The target is apx1049, a de novo designed apixaban-binding protein.

Target sequence: SGGSSARIAKAKKLIYKLEKLWNARDNDGILKLFKDDAVFNLNGVPYKGKEAIKKVLESAPKAKYKITKIDIKIVGNEIIVNVDVLATGPSGFTLKVKSTITFDEDMKITSYEVNLEGS

Starting binder sequence: MKEKIVEILLETIKELQEKLESNSPAFIPALKALFDVFFGLSPDDEPDPEEVREEMREIIRKALEERR

The predicted pose of the binder on its target:
Amino acid sequence: SGGSSARIAKAKKLIYKLEKLWNARDNDGILKLFKDDAVFNLNGVPYKGKEAIKKVLESAPKAKYKITKIDIKIVGNEIIVNVDVLATGPSGFTLKVKSTITFDEDMKITSYEVNLEGS
Amino acid sequence: MKEKIVEILLETIKELQEKLESNSPAFIPALKALFDVFFGLSPDDEPDPEEVREEMREIIRKALEERR
Repeated sequence: SGGSSARIAKAKKLIYKLEKLWNARDNDGILKLFKDDAVFNLNGVPYKGKEAIKKVLESAPKAKYKITKIDIKIVGNEIIVNVDVLATGPSGFTLKVKSTITFDEDMKITSYEVNLEGS
Repeated sequence: MKEKIVEILLETIKELQEKLESNSPAFIPALKALFDVFFGLSPDDEPDPEEVREEMREIIRKALEERR
């Protein structure tokens, strides 16, 4: 079947696609991956729905994003991906970003949590 | 000094999120401005954390004025 292995492979591809989209500043491309009623959470504060999410994406810094760790878990019909990301500014200042991304059975993002961390 | 400046950024973002509704037209521009200050820094310039804090607090102050 197209069971767990295929869905894990698809999730991994989508995470690297997200990395490319963030680095390309392609907010429309990012937004297409979300379900209409998805929630984006920044440091514990939720932004619900594509309209709100689009606005939050506009605040994204002009930094280079590099995935440093991916952990994928299957929970029921969902796939939960924990992603460590390093955001680096043009002059070398960095910020650690921990994300948790949940995909539904149709491989659409239902929840995207971003937590900014100190060193 | 880098760790202190990261702490200042995180504290300031938290303050922005506490003081300004996320649907305010001033919220997103303010958040972007905070990131622009932070990512515009160079470690080689040895930026003064208190000068960075003041710049970020000014961003918050302007965002709260624009809310009105």

All structures and mutation effects here are computed predictions, not measurements.

The binder mutation p.Leu41Ala is predicted to impair binding. Leu41 sits in a loop and rests against target Phe93, whereas alanine only grazes target Ser91. Binder Lys2 also loses contact with target Thr94. The methyl group is probably too short to cover the aromatic ring, and the starting design remains the reference.

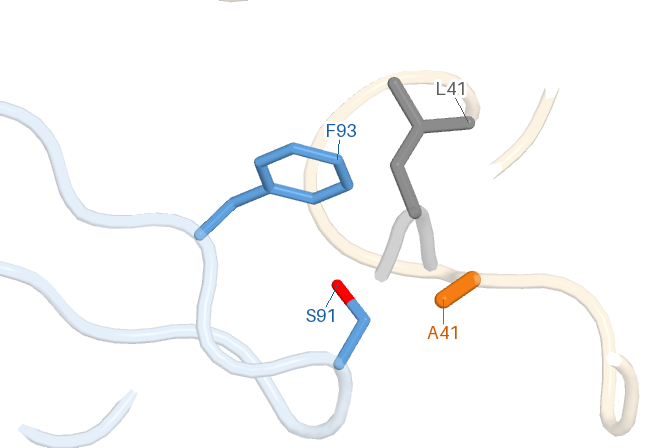
Binder p.Leu41Ala beside target Ser91 and Phe93, with the old side chain gray, the new one orange and target residues blue. Dashes in these pictures mark polar contacts in a single prediction; the discussion ignores those that don't recur across predictions.

If p.Phe38Tyr is tested, it should come out ahead of the reference. This helix 2 residue keeps its packing on target Phe93 and Thr94 and adds a hydrogen bond to the Thr94 backbone. The hydroxyl likely satisfies an exposed polar group on that strand, outweighing the contacts binder Lys2 loses with Thr94. Tyr38 is carried forward.

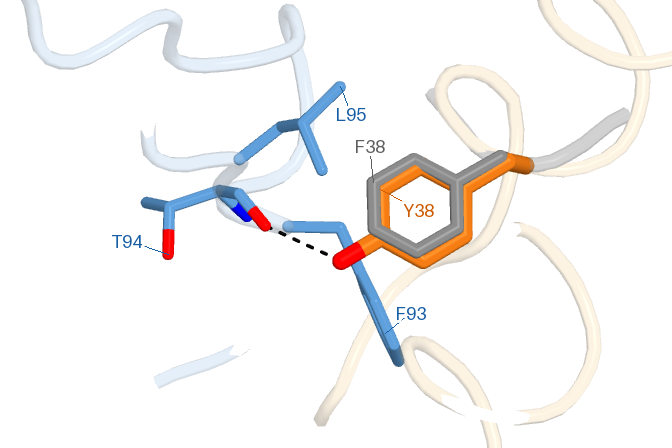
p.Phe38Tyr with target Phe93, Thr94 and Leu95.

The variant with p.Gln17Arg, p.Glu21Asp and p.Lys32Arg is a weaker predicted binder. In helix 1, position 17 moves its hydrogen bond from the backbone of target Leu42 to that of Asn43, while position 21 has no lasting contact either way. Arg32 in helix 2 extends from target Ser59 to Ala60 and Pro61, adding backbone hydrogen bonds. Binder Lys2 regains target Thr94, but packing on target Tyr47, Val56 and Glu117 is lost, which may cancel the gains.

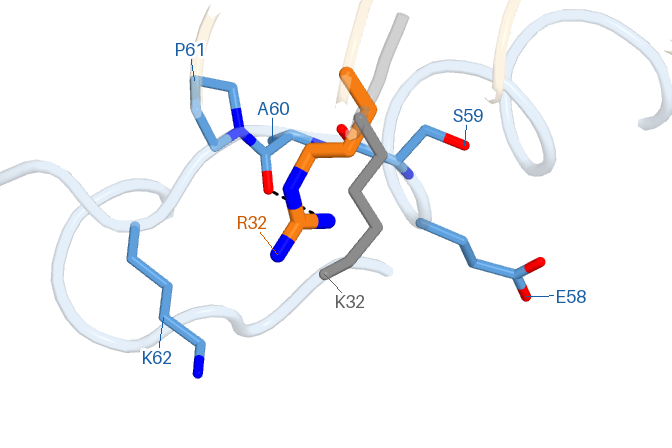
p.Lys32Arg with target Ser59, Ala60 and Pro61.

On this prediction, combining p.Tyr38Phe, p.Leu41Gln and p.Pro43His would make binding much weaker. Phe38 touches target Leu95 but gives up the Thr94 hydrogen bond, and Gln41 puts a polar amide against target Phe93. In the same loop, His43 leaves target Ser91 and Phe93 to bond with the Gly92 backbone. Poorer nonpolar cover for Phe93 may compound the loss of the hydroxyl.

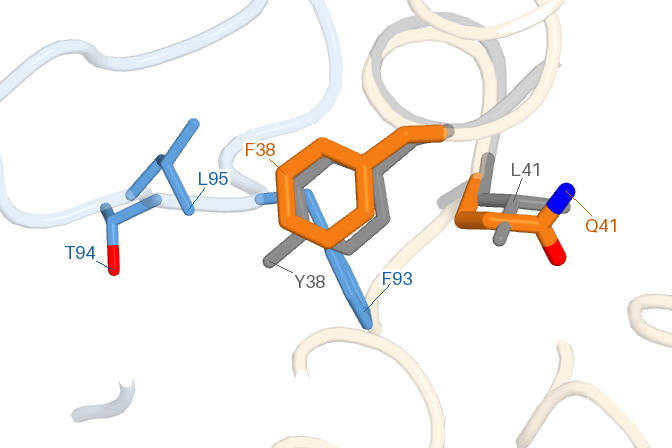
p.Tyr38Phe and p.Leu41Gln with target Phe93, Thr94 and Leu95.

Together, p.Glu3Gln, p.Ile5Met, p.Leu41Lys and p.Ser42Glu are expected to impair binding. Gln3 only brushes target Ser119, Met5 and Lys41 stay on target Phe93, and Glu42 gains a hydrogen bond to target Ser91. The contacts offer no clear explanation, though a charged lysine may suit the ring less well than leucine.

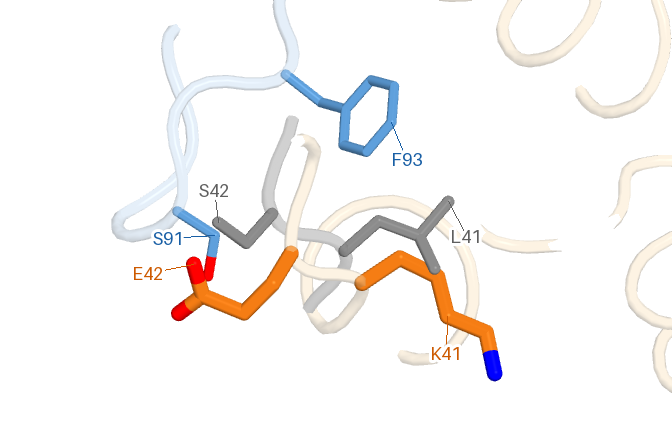
p.Leu41Lys and p.Ser42Glu with target Ser91 and Phe93.

A variant carrying p.Glu3Asp, p.Val6Met and p.Leu10Gln should finish behind the reference. All lie in helix 1. Asp3 stays out of the interface, Met6 adds target Leu95 to its Gly118 contact, and Gln10 keeps target Leu116 and Glu117 while bonding to the Leu116 backbone. Partly burying a polar amide in place of leucine could cost more than that bond returns, but the mutations aren't separated here.

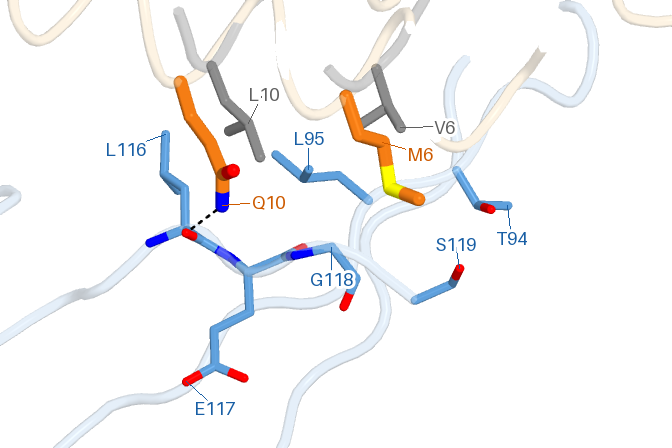
p.Leu10Gln and p.Val6Met with target Leu95, Leu116, Glu117 and Gly118.

With p.Leu41Glu alone, the design is modelled as a weaker binder. Glutamate abandons target Phe93 and makes only a glancing contact with target Lys62, and binder Pro43 comes off Phe93 too. As with alanine, the result suggests that this loop needs a sizeable hydrophobic side chain against the ring.

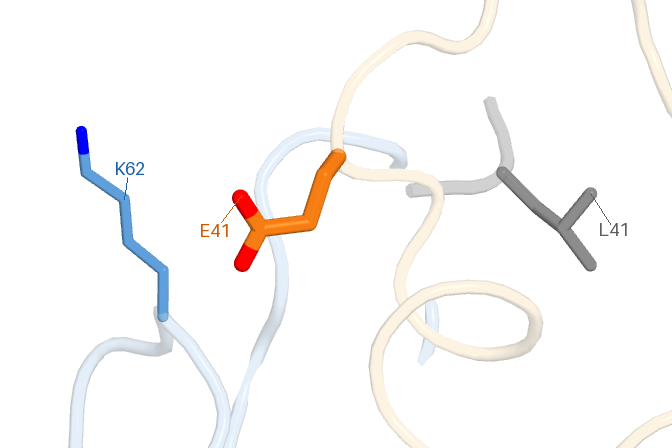
p.Leu41Glu near target Lys62, with the old binder laid onto the new pose.

Introducing p.Val6Asn, p.Ser22Arg, p.Ser42Phe and p.Pro43Tyr would, by this prediction, weaken binding greatly. Asn6 bonds to the backbone of target Thr94 and Ser119, and Arg22, in the loop between the helices, spreads from target Tyr47 to Val45 and Pro46. Phe42 lies on target Ser91 and Tyr43 on Phe93. These contacts don't account for the drop, though removing Pro43 could loosen its loop.

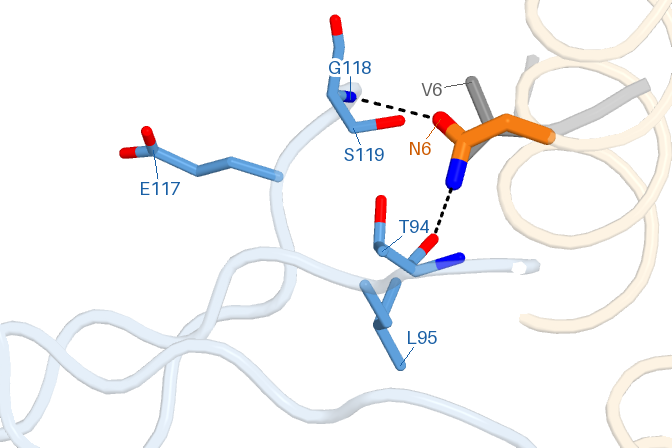
p.Val6Asn with target Thr94, Gly118 and Ser119.

The set p.Leu9Ile, p.Leu31Ala, p.Phe39Leu and p.Pro47Glu is predicted to impair binding severely. No reliable bound arrangement emerges, so only the old contacts can guide us. Leu9 lay on target Leu95, Leu31 on Ser59, and Pro47 just reached Phe93. Phe39, in helix 2, filled a pocket formed by target Pro61, Ala63, Ala87, Thr88, Gly89 and Leu95. Shrinking both Phe39 and Leu31 plausibly removes too much hydrophobic bulk.

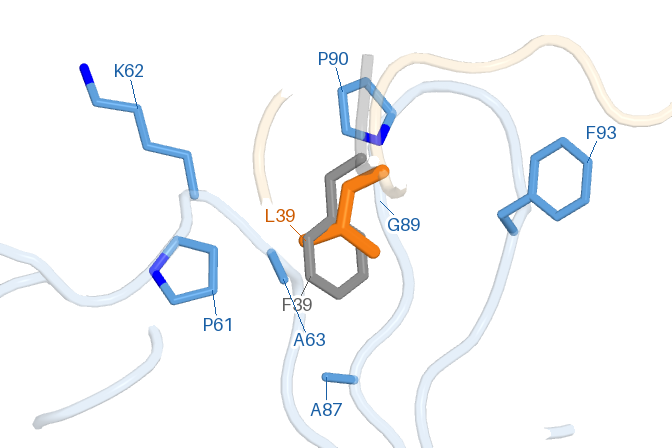
p.Phe39Leu with target Pro61, Ala63, Ala87 and Gly89.

Tested by itself, p.Phe39Val should fall behind the reference. Of that whole target pocket, valine reaches only Pro61. Binder Tyr38 picks up target Leu95, apparently without making up the difference. This isolated change supports the idea that position 39 needs a large side chain to fill the space.

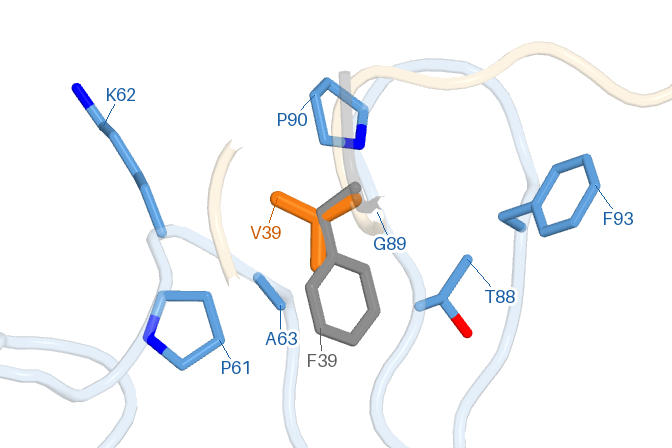
p.Phe39Val with target Pro61, Ala63, Thr88 and Gly89.

The variant combining p.Gln17Asn, p.Ser22Asn, p.Ile28Leu and p.Tyr38Trp is a far weaker predicted binder, with no dependable placement on the target. Previously, Gln17 bonded to target Leu42, Ser22 touched Tyr47, and Ile28 in helix 2 lay along the target helix at Lys55, Val56 and Ser59. Asn17 has less reach and Trp38 lacks tyrosine's hydroxyl. Either could matter, but no single mutation can be blamed.

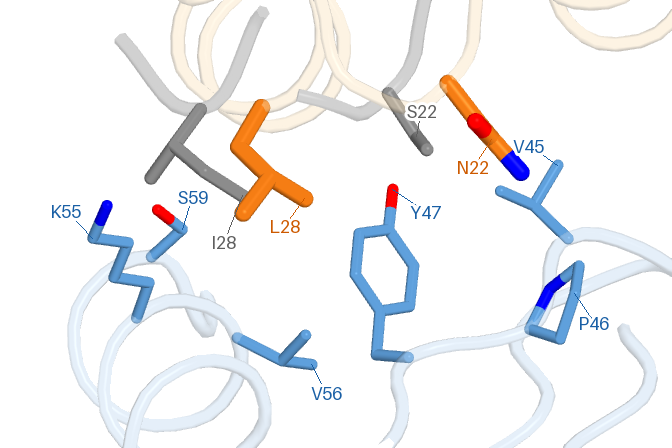
p.Ile28Leu and p.Ser22Asn with target Tyr47, Lys55, Val56 and Ser59.

On this prediction, p.Ile5Thr, p.Lys32Glu and p.Phe35Pro would make binding much weaker. Again the complex is too uncertain to read. In the reference, Ile5 meets target Phe93, Lys32 meets Ser59, and Phe35 spans Pro61 and Leu116. Proline at 35 is a likely culprit, since it cannot donate the backbone hydrogen bond that helix 2 needs.

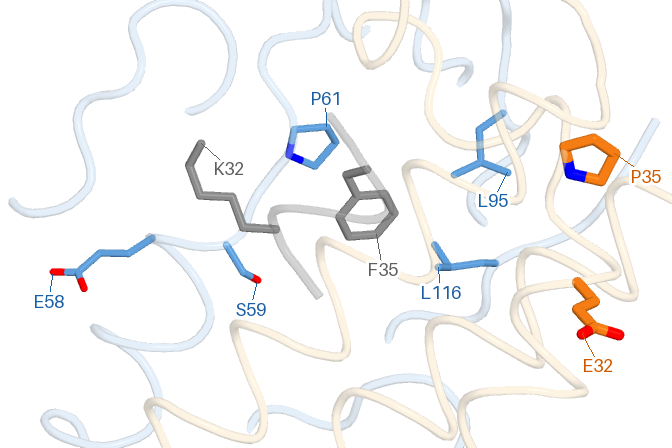
p.Phe35Pro and p.Lys32Glu near target Ser59, Pro61 and Leu116, with the variant laid onto the earlier design's pose.

The single mutation p.Leu10Pro is expected to damage binding badly, and it leaves no trustworthy model of the complex. Leu10 sits within helix 1, against target Leu116 and Glu117. Proline probably both removes that packing and distorts the helix that presents the neighbouring side chains.

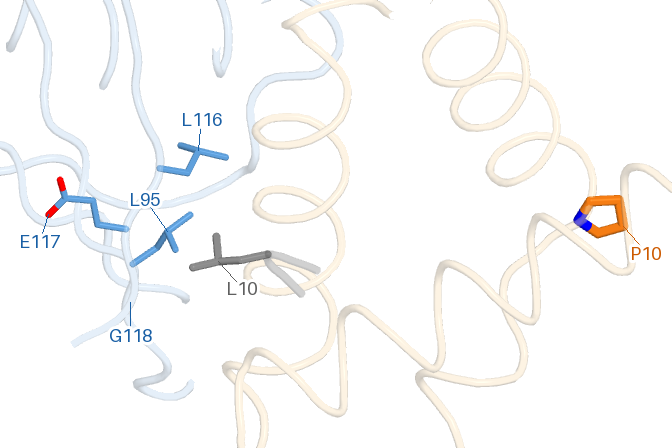
p.Leu10Pro near target Leu116 and Glu117, with the variant laid onto the earlier design's pose.

If p.Leu10Met is tested, it should come out behind the reference. Methionine keeps target Leu116 and Glu117 and reaches Leu95 and Gly118, while binder Lys2 regains target Thr94. The broader contact doesn't explain the loss. Perhaps leucine's compact, branched shape fits better than a flexible chain, which would also agree with the glutamine variant.

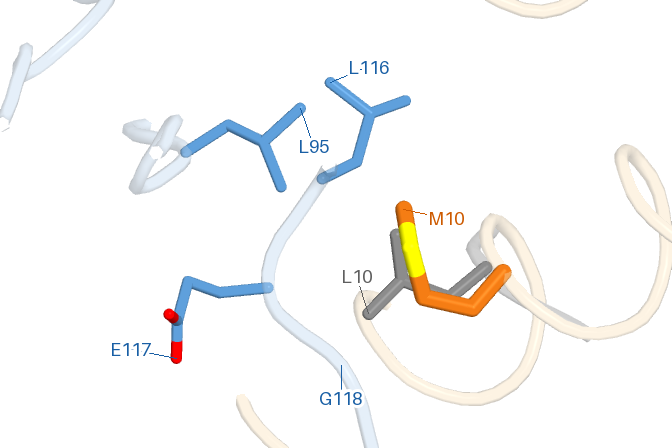
p.Leu10Met with target Leu95, Leu116, Glu117 and Gly118.

The variant with p.Ser22Pro, p.Tyr38Phe and p.Ser42Asp is a weaker binder in the prediction. Pro22 adds target Val45 to its Tyr47 contact, and Asp42 settles against target Ser91. Phe38 still packs but cannot bond to the backbone of target Thr94. That is the likeliest cost, since the opposite swap helped on its own.

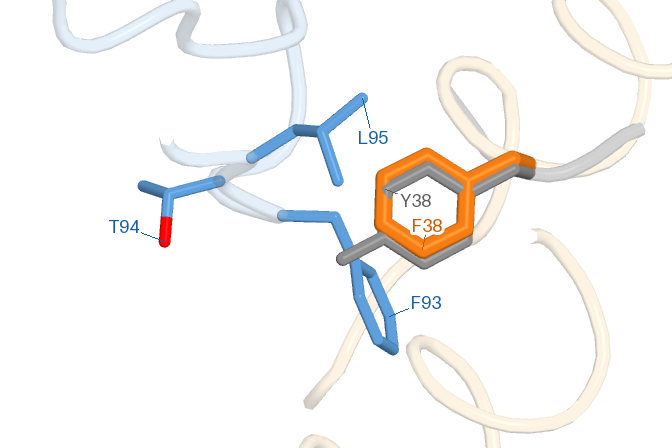
p.Tyr38Phe with target Phe93, Thr94 and Leu95.

By this prediction, p.Lys32Asp would leave binding about the same. Aspartate stays on target Ser59 and forms a salt bridge with target Lys62, as does binder Asp36. Surface salt bridges often return little more than the cost of displacing water, which may be the case here. The reference keeps Lys32.

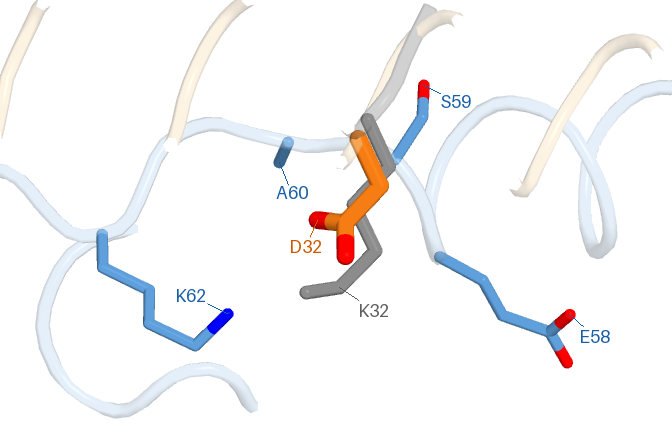
p.Lys32Asp with target Ser59 and Lys62.

The combination of p.Lys2Gln, p.Ser22Pro and p.Ile28Leu is predicted to improve binding. Gln2, at the start of helix 1, keeps target Phe93, reaches Ser119 and bonds to the Thr94 backbone. Pro22 covers target Val45 and Tyr47 and may stiffen its loop, while Leu28 retains isoleucine's partners. Binder Leu9 and Phe27 lose their hold on target Leu95 and Tyr47, respectively. Pro22 and Leu28 each appeared in weaker variants, so the credit belongs to the set, and all three enter the reference.

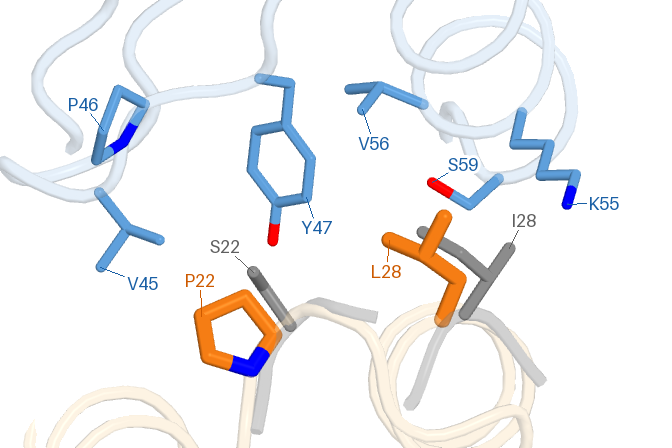
p.Ile28Leu and p.Ser22Pro with target Val45, Tyr47, Lys55, Val56 and Ser59.

Adding p.Val6Thr, p.Leu20Val, p.Lys32Arg and p.Phe35Leu should put the design ahead of that reference. Threonine is close to valine in shape, and keeps target Gly118 and Ser119 while adding a hydrogen bond to Ser119. Position 20 remains off the interface. Arg32 lies along target Ser59, Ala60 and Pro61 and bonds to the Ala60 backbone. Leu35 holds target Pro61 but lets go of Leu116, and binder Leu9 returns to target Leu95. The new hydrogen bonds may drive the gain, although Arg32 also featured in a weaker variant. All four mutations are kept.

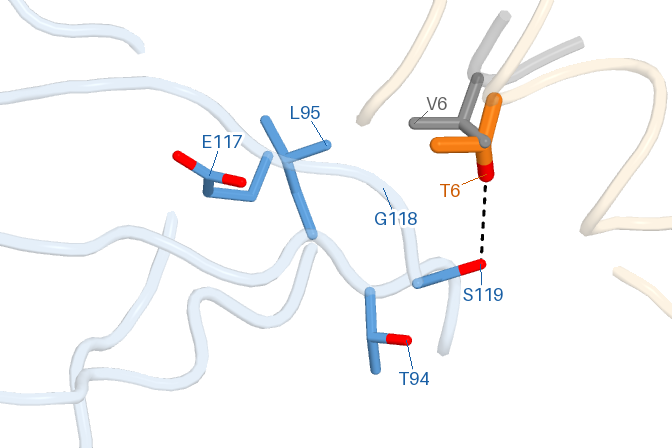
p.Val6Thr with target Gly118 and Ser119.

With p.Thr6Asn, p.Pro22Met, p.Leu41Phe and p.Pro43Gly, the variant is a weaker predicted binder. Asn6 bonds to the backbone of target Ser119 but no longer packs against that residue, and Met22 stays on target Val45. Phe41 keeps target Phe93 and adds a bond between their backbones. Gly43, however, scarcely reaches the ring, and binder Pro47 leaves it. Replacing two prolines may make the loops too flexible.

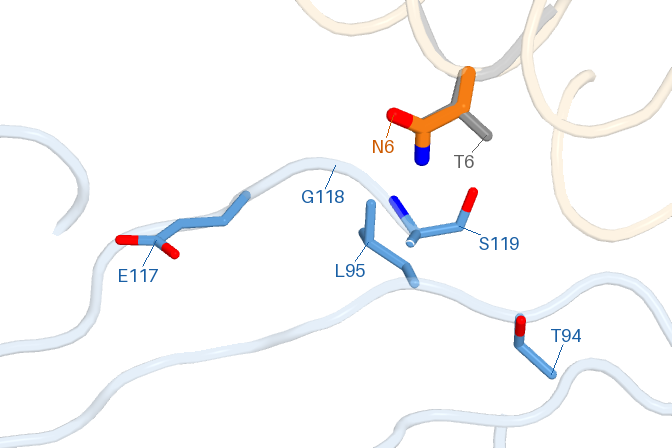
p.Thr6Asn with target Gly118 and Ser119.

The best design overall carries p.Lys2Gln, p.Val6Thr, p.Leu20Val, p.Ser22Pro, p.Ile28Leu, p.Lys32Arg, p.Phe35Leu and p.Phe38Tyr. It is predicted to bind far better than the starting design, with a confidently modelled interface.

Final binder sequence: MQEKITEILLETIKELQEKVEPNSPAFLPALRALLDVYFGLSPDDEPDPEEVREEMREIIRKALEERR

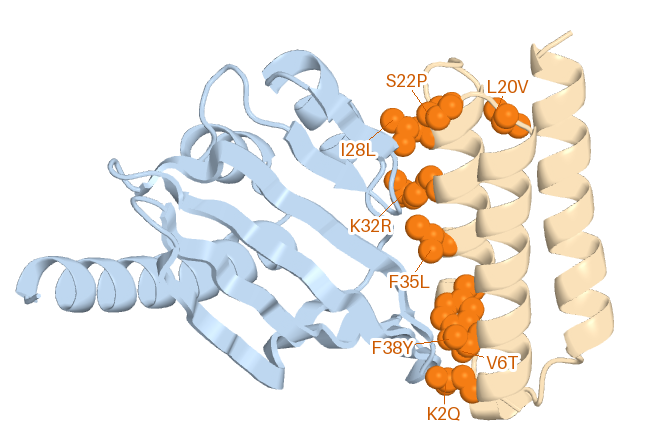
The whole final complex, with the target pale blue, the binder pale orange and side chains that differ from the start as orange spheres.

For this target, the predictions favor a hydrophobic core with well-placed hydrogen bonds around it. The clearest preferences are binder Phe39 in the pocket between target Pro61 and Leu95, Leu41 against target Phe93, Leu10 on target Leu116 and Glu117, and Tyr38 bonding to the target Thr94 backbone. Binder Ile5, Pro43 and Pro47 complete the nonpolar cover over Phe93.

Other favored choices rest on combined mutations and are less certain. Binder Gln2, Thr6 and Arg32 supply hydrogen bonds to target Thr94, Ser119 and Ala60, respectively, and the unchanged Gln17 bonds to target Asn43. Binder Pro22, Leu28 and Leu35 provide nonpolar packing on target Val45, Val56 and Pro61.

The predictions argue against proline within the helices, a smaller side chain at binder position 39, a tiny or charged one at 41, and loss of the Tyr38 hydroxyl. Every variant replacing Pro43 also fares worse, though it is never changed alone. Extra contacts need not raise predicted affinity, as Met10 and the salt bridges to target Lys62 show.